# Fitting a minibinder to an archaeal N-alpha-acetyltransferase

A leucine on one strand of this archaeal N-alpha-acetyltransferase sits right beside a glutamate, presenting a binder with greasy and charged surface side by side. Our binder has 64 residues and meets the site with an N-terminal loop and two helices.

Target sequence: MMCSQEYIRVNERYGFKIREFKPEDLERVIYINRVCLPENYTPRFFMEHYERWPKAFLVAEVDNEVVGYVMCRVELGWGYCRPGLVRKGHIISLAVLEGYRRRGIGRTLMEEALKALSKYYGASEVYLEVRVSNYPAISLYEKLGFSKKRVIKSYYLDGEDAYVMARPLPL

Starting binder: DEDKFSNKEFIDIIDTFLFLAKYYAEGAEEEGNSQDKKRYKKYAKNALERAIILAKLLKIKLSQ

Here is the predicted structure of the unmutated complex.
């Protein structure tokens, strides 16, 4: 079976492309998750997010190999950016393999996820948790318009605190 | 506030939080480390609380 790839973003300068996750990417995404992040999820967890929010589960390719991903969901809850009950996008997991960082891949994954969350799912804001020690990620999120909203003490399994960071949507 | 969102949307998101509560509760059962168990139980409790809040809001919406 031959299918054309549908890319939602192509960066010719740095040689990467963004597309939606596909089930055949699952083993590769799990690998990237395990080598990049301490927060590891089961195959069922990844597939649940694909089945519910496929437009906001994106991968980055370099030379036809997946090298990064972003996985999101949509929630109803009290806003961090506006009062009252809102649709919030939630960035669950973002990772790029070490050898492919500093090319704008992480930023581009985030940009396309934020667009998808508002366009396809009607989210009016987006939030995430980030380790208080993860200065490069915090810097990236601030450049994307996120700001720190609260601290969750001992949020991570190893006891590290998290910042909750959020921004309004659309981008 | 409740009237901004359809009944189906409330139900779908309640179901999402119930899935998360179950996922983390099962994770707590599988962990041997007592700190990991405590954190998974905290995650599960948080997800369940969010589901309960939405269910109460839906109940109010349905009574109108």
């Amino acid at each position: 079976m031959m299918c054309s790839q549908e890319y939602i973003r192509v960066n010719e300068r740095y040689g990467f492309k963004i597309r939606e996750f596909k089930p055949e990417d699952l083993e590769r995404v799990i690998y990237i998750n395990r080598v990049c992040l301490p927060e590891n999820y089961t195959p069922r967890f990844f597939m649940e997010h694909y089945e519910r929010w496929p437009k906001a589960f994106l991968v980055a390719e370099v030379d036809n190999e997946v090298v990064g991903y972003v996985m999101c969901r949509v929630e109803l809850g009290w806003g961090y950016c506006r009062p009252g009950l809102v649709r919030k996008g939630h960035i669950i997991s973002l990772a790029v393999l070490e050898g492919y960082r500093r090319r704008g891949i992480g930023r581009t994954l985030m940009e396309e996820a934020l667009k998808a969350l508002s366009k396809y799912y009607g989210a009016s804001e987006v939030y995430l948790e980030v380790r208080v020690s993860n200065y490069p990620a915090i810097s990236l999120y601030e450049k994307l318009g996120f700001s720190k909203k609260r601290v969750i003490k001992s949020y991570y399994l190893d006891g590290e605190d998290a910042y909750v960071m959020a921004r309004p949507l659309p981008l | 506030d409740e009237d901004k969102f359809s009944n189906k949307e409330f139900i779908d998101i309640i179901d999402t939080f119930l899935f998360l509560a179950k996922y983390y509760a099962e994770g707590a059962e599988e962990e041997g480390n007592s700190q990991d168990k405590k954190r998974y139980k905290k995650y599960a409790k948080n997800a369940l609380e969010r589901a309960i809040i939405l269910a109460k809001l839906l109940k109010i919406k349905l009574s109108q």

The structures here are computed, and each effect on binding reflects how a prediction model judges the interface, with nothing measured. Each step makes a mutation in the best design so far.

## Around the target's L76

The binder mutation F5Y is predicted to destabilize the complex severely. In the N-terminal loop, F5 nestles against that target leucine, L76, along with L85, V86 and R87. Tyrosine adds a hydroxyl that may be costly to bury there, though the variant's placement is too uncertain to tell. F5 stays.

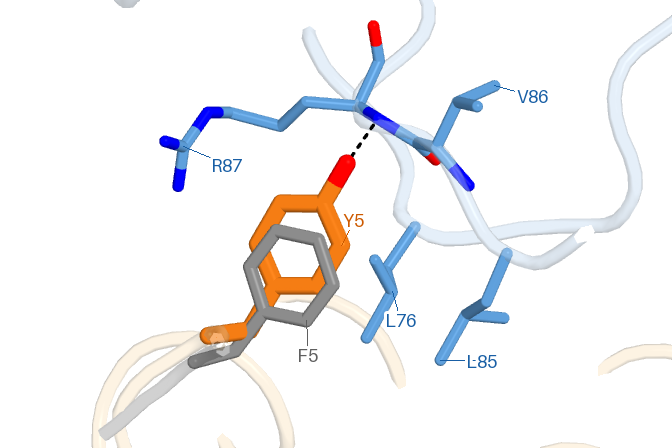
F5Y beside target L76, L85, V86 and R87, with the old side chain in gray, the new one in orange and the target residues in blue. Only one of the repeated predictions is pictured each time, with dashes for its possible hydrogen bonds; a bond that most other predictions lack is treated as absent in the text.

L54W, in the binder's second helix, also brings a large predicted destabilization. L54 rests on target L76, whereas the tryptophan variant finds no reliable position. Both side chains are hydrophobic, so bulk is the likelier problem.

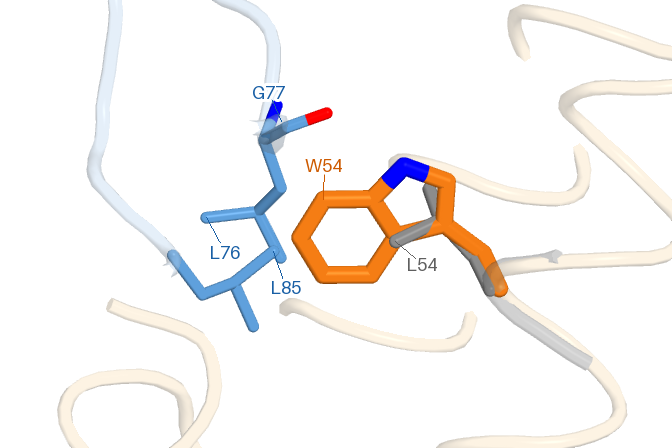
L54W overlaid on the earlier pose, near target L76, G77 and L85.

## From the Y155 loop to the F45 helix

Y43L is predicted to destabilize the complex strongly. From the second helix, binder Y43 lies against target Y155 and L157 and hydrogen bonds to the Y155 backbone. Leucine's contacts are unresolved, but it can supply neither the flat ring nor the hydroxyl.

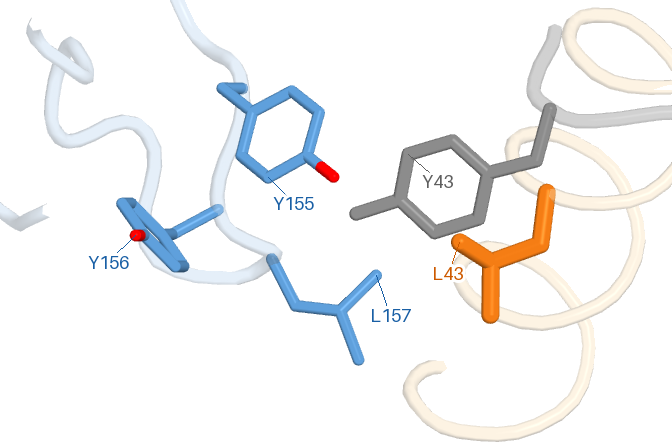
Y43L with target Y155, Y156 and L157.

With L20A, in the first helix, the predicted complex is again far less stable. Binder L20 touches target F45 and R73. Alanine probably falls short of both, and the model no longer settles on how the partners meet.

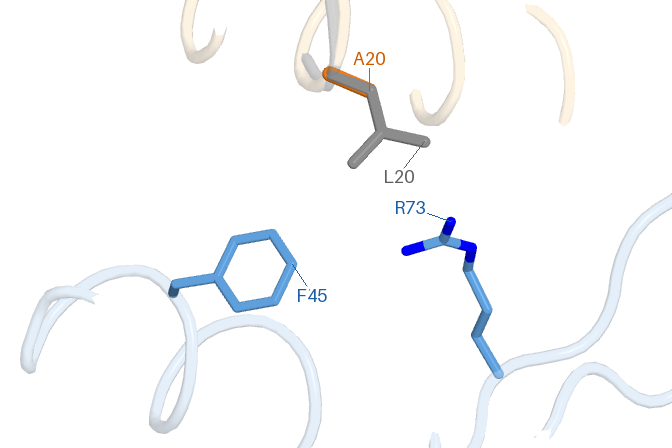
L20A superimposed on the earlier pose, beside target F45 and R73.

## Along the binder's first helix

F10M is predicted to destabilize the complex sharply. Binder F10 covers target L76 and L85, while the methionine variant cannot be placed with confidence. Greasiness alone seems insufficient: a rigid ring may cover these leucines better than a flexible chain.

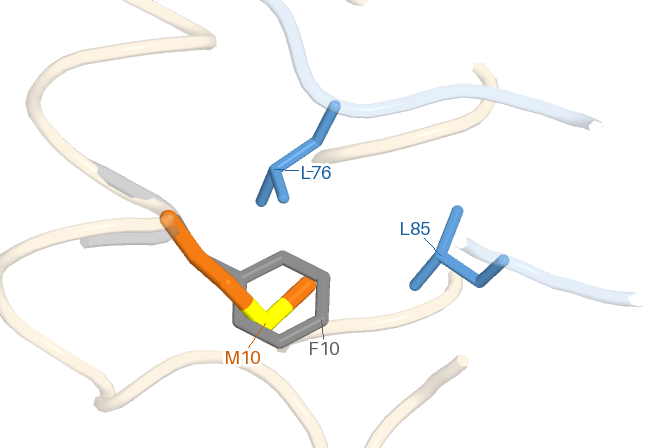
F10M laid over the earlier pose, with target L76 and L85.

The step to Y23L carries a heavy predicted loss of stability. Binder Y23 leans on target T42 and F45 and hydrogen bonds to the T42 backbone. A leucine side chain cannot make that bond, and whether it keeps the packing is unclear.

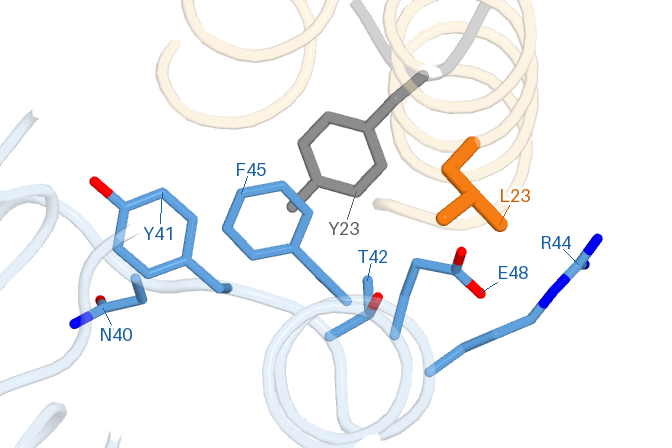
Y23L among target N40, Y41, T42, R44, F45 and E48.

F17Y is predicted to destabilize the complex by a wide margin. Binder F17 lies against target E75, so a hydroxyl might seem a natural partner for the carboxylate. No dependable arrangement emerges, however, and the contacts do not explain the loss.

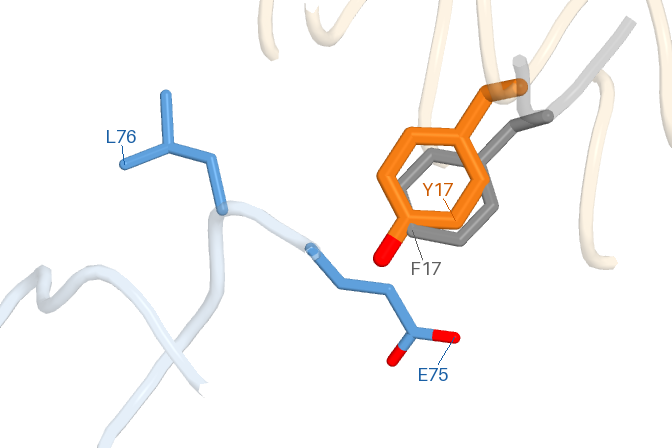
F17Y next to target E75 and L76.

## The second helix at L85 and Y155

For L57Q, the prediction is a much less stable complex. Binder L57 makes a hydrophobic contact with target L85. The variant's docking is uncertain, but a polar amide is plausibly a poor partner for a leucine. The starting binder remains the best design so far.

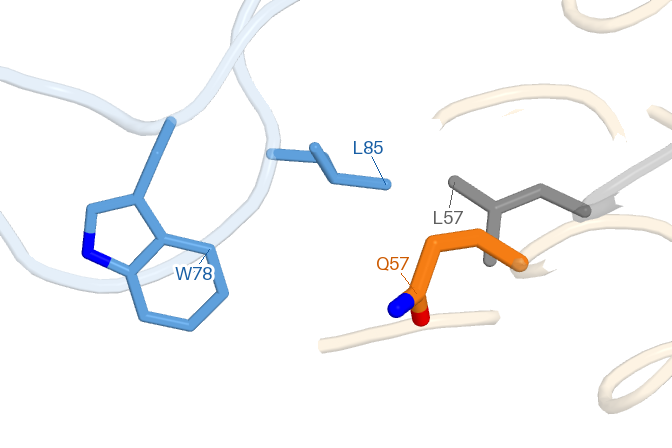
L57Q near target W78 and L85.

Y43T is predicted to destabilize the complex greatly. Threonine retains a hydroxyl, but probably holds it too close to the helix to reach the target's Y155 backbone as tyrosine does. Its own contacts cannot be read. Taken with Y43L, this suggests that the position needs tyrosine's reach.

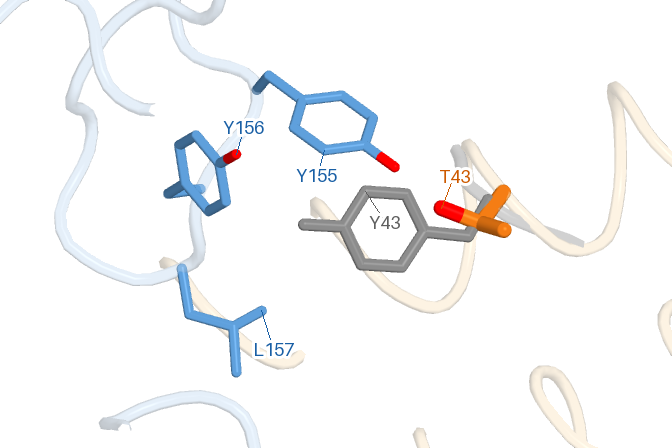
Y43T overlaid on the earlier pose, beside target Y155, Y156 and L157.

## The rings facing T42 and E75

Y23Q causes a steep drop in predicted stability. Glutamine could in principle hydrogen bond to the target's T42 backbone, but it lacks the ring that binder Y23 sets against T42 and F45. The model offers no trustworthy replacement for those contacts.

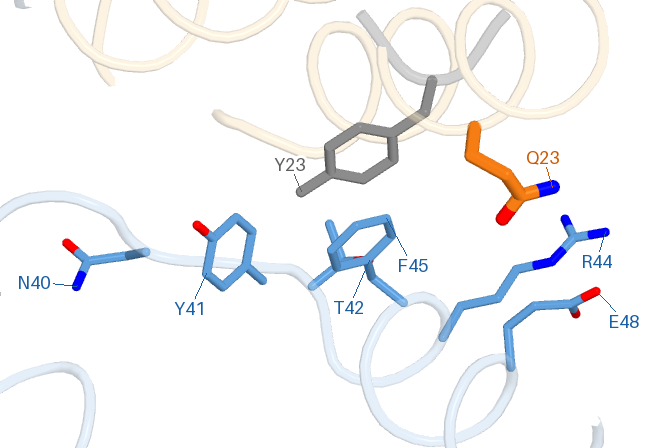
Y23Q with target N40, Y41, T42, R44, F45 and E48.

F17H is predicted to be strongly destabilizing. The binder ring beside target E75 becomes smaller and more polar, and the interface becomes ill defined. Since tyrosine also fares badly, this position may prefer a nonpolar ring despite its charged neighbor.

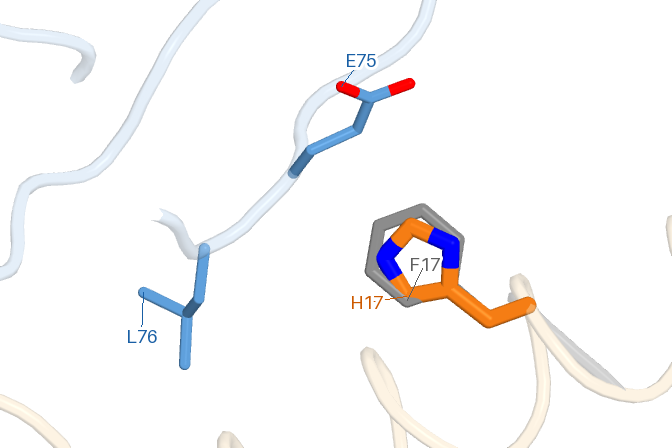
F17H superimposed on the earlier pose, near target E75 and L76.

Y23W, too, is predicted to destabilize the complex severely, leaving its geometry in doubt. Tryptophan is aromatic and can donate a hydrogen bond, but from a different place on a larger ring. Alongside leucine and glutamine, it suggests that target T42 and F45 suit tyrosine's particular shape.

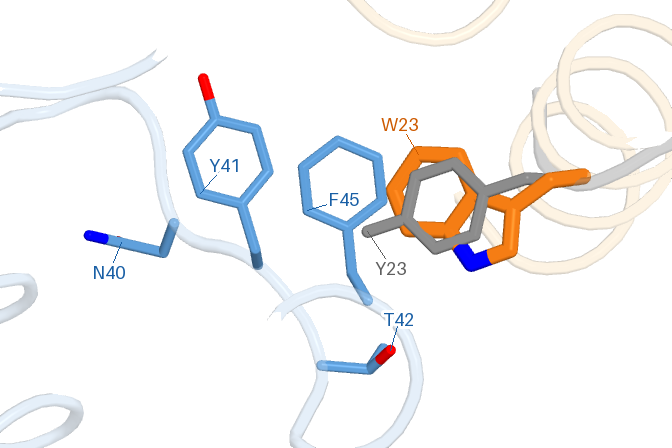
Y23W laid over the earlier pose, with target N40, Y41, T42 and F45.

## Charged residues and their neighbors

The charge reversal R39E is predicted to destabilize the complex sharply. From the second helix, binder R39 lies along target L157 and hydrogen bonds to the backbone of Y156 and L157. Glutamate has no clear placement and cannot donate hydrogen bonds to backbone carbonyls, a likely reason for the loss.

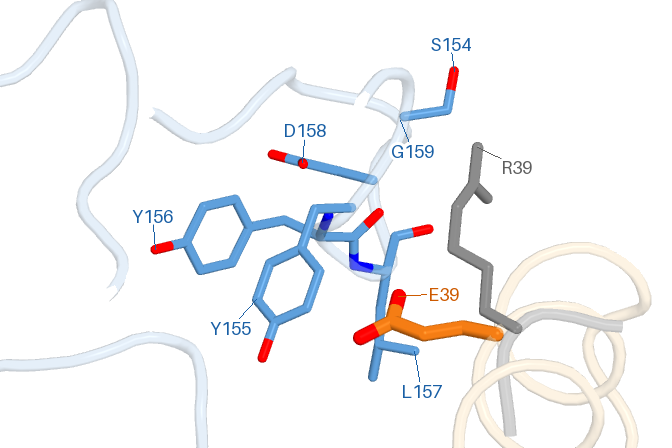
R39E overlaid on the earlier pose, along the target loop from S154 to G159.

K4Q makes the predicted complex far less stable. K4, in the binder's loop, sits near the similarly charged target R82, so removing its charge might be expected to ease repulsion. Instead the binder's position becomes uncertain, a result the contacts leave unexplained.

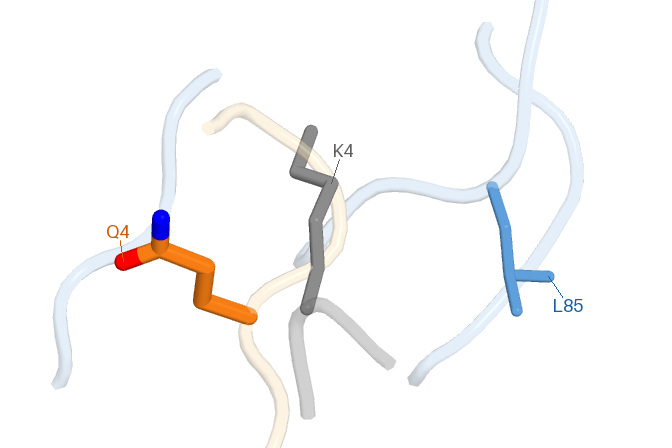
K4Q shown with target L85.

A large destabilization is also predicted for F19L. In the first helix, binder F19 presses against target F45 and E48. Leucine gives up an aromatic partner for F45, which may account for the result, although the variant's structure is too doubtful to confirm it.

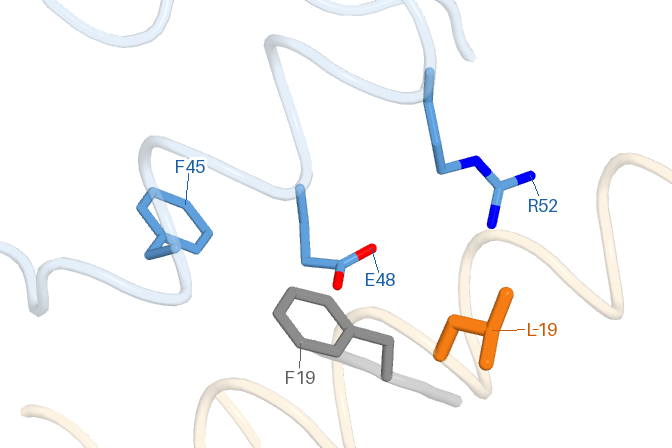
F19L beside target F45, E48 and R52.

R39D is predicted to destabilize the complex heavily, again without a settled binding mode. Aspartate, like glutamate, cannot replace arginine's hydrogen bonds to the target's Y156 and L157 backbone. Both acids change charge, length and bonding together, so the cause cannot be narrowed further. The starting binder still stands.

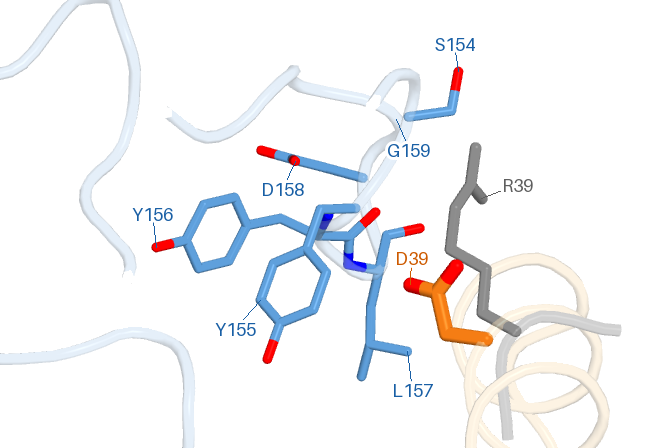
R39D superimposed on the earlier pose, along target S154 to G159.

## The edges at L85 and L157

E2L is predicted to stabilize the complex greatly, and it becomes the best design so far. In the binder's loop, E2 has no consistent target contact, and the new leucine only grazes target L85. Elsewhere, binder F19 gains a contact with target R44. Trading an acid for a nonpolar group near L85 may help, but such modest contacts do not fully explain so large an effect.

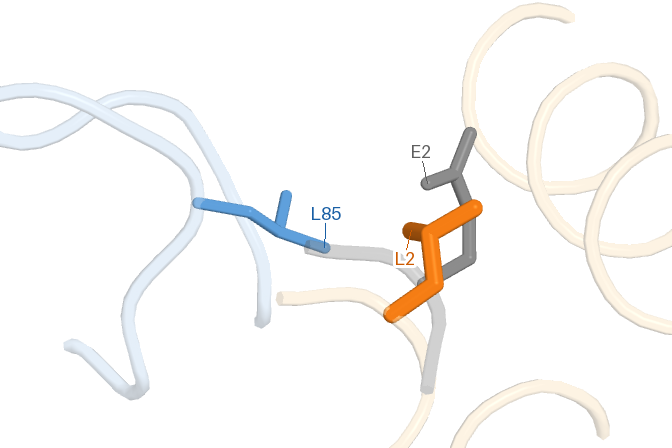
E2L near target L85.

Added on top of E2L, D36Y is predicted to stabilize the complex further and is kept. In the second helix, binder D36 scarcely reaches target L157, whereas tyrosine sits against it, alongside binder R39, Y40 and Y43. A broad ring probably covers this leucine better than a short, charged side chain. The gain comes even though binder L57 loses a contact with target W78.

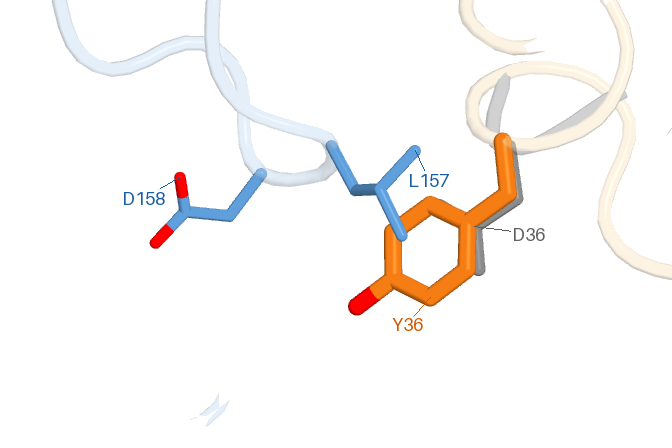
D36Y beside target L157 and D158.

## The whole interface

The best design overall is E2L+D36Y. Its interface is modelled with confidence, and its complex is predicted to be far more stable than the starting one.

Final binder: DLDKFSNKEFIDIIDTFLFLAKYYAEGAEEEGNSQYKKRYKKYAKNALERAIILAKLLKIKLSQ

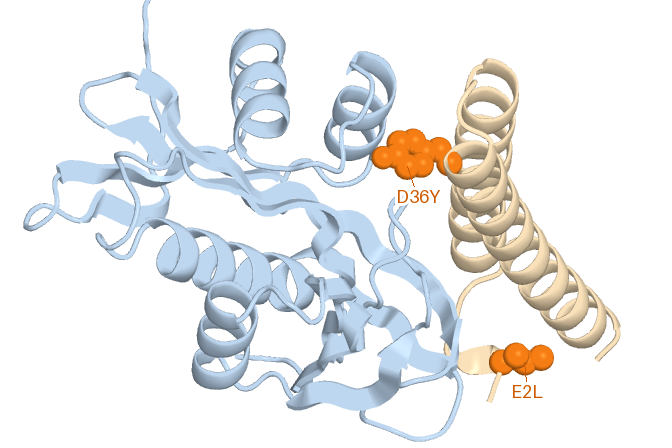
The final complex, with the target in pale blue, the binder in pale orange and the side chains changed by E2L+D36Y as orange spheres.

## What this target wants from a binder

Over target L76 and L85, the predictions favor well-sized nonpolar side chains: phenylalanine at binder positions 5 and 10, and leucine at 54, 57 and, on the fringe, 2. Beside target E75, they prefer phenylalanine at 17 to a more polar ring.

Around target T42 and F45, they favor binder F19, L20 and Y23, whose tyrosine combines packing with a hydrogen bond to the backbone. The target's Y155 to L157 loop suits the same combination, supplied by binder Y43 and R39, with Y36 adding cover for L157.

The predictions argue against acids at binder positions 2, 36 and 39, smaller side chains at 19, 20, 23 and 43, methionine at 10, tryptophan at 23 or 54, and added polarity at 5, 17 or 57. They also prefer lysine to glutamine at 4, for reasons that remain unclear.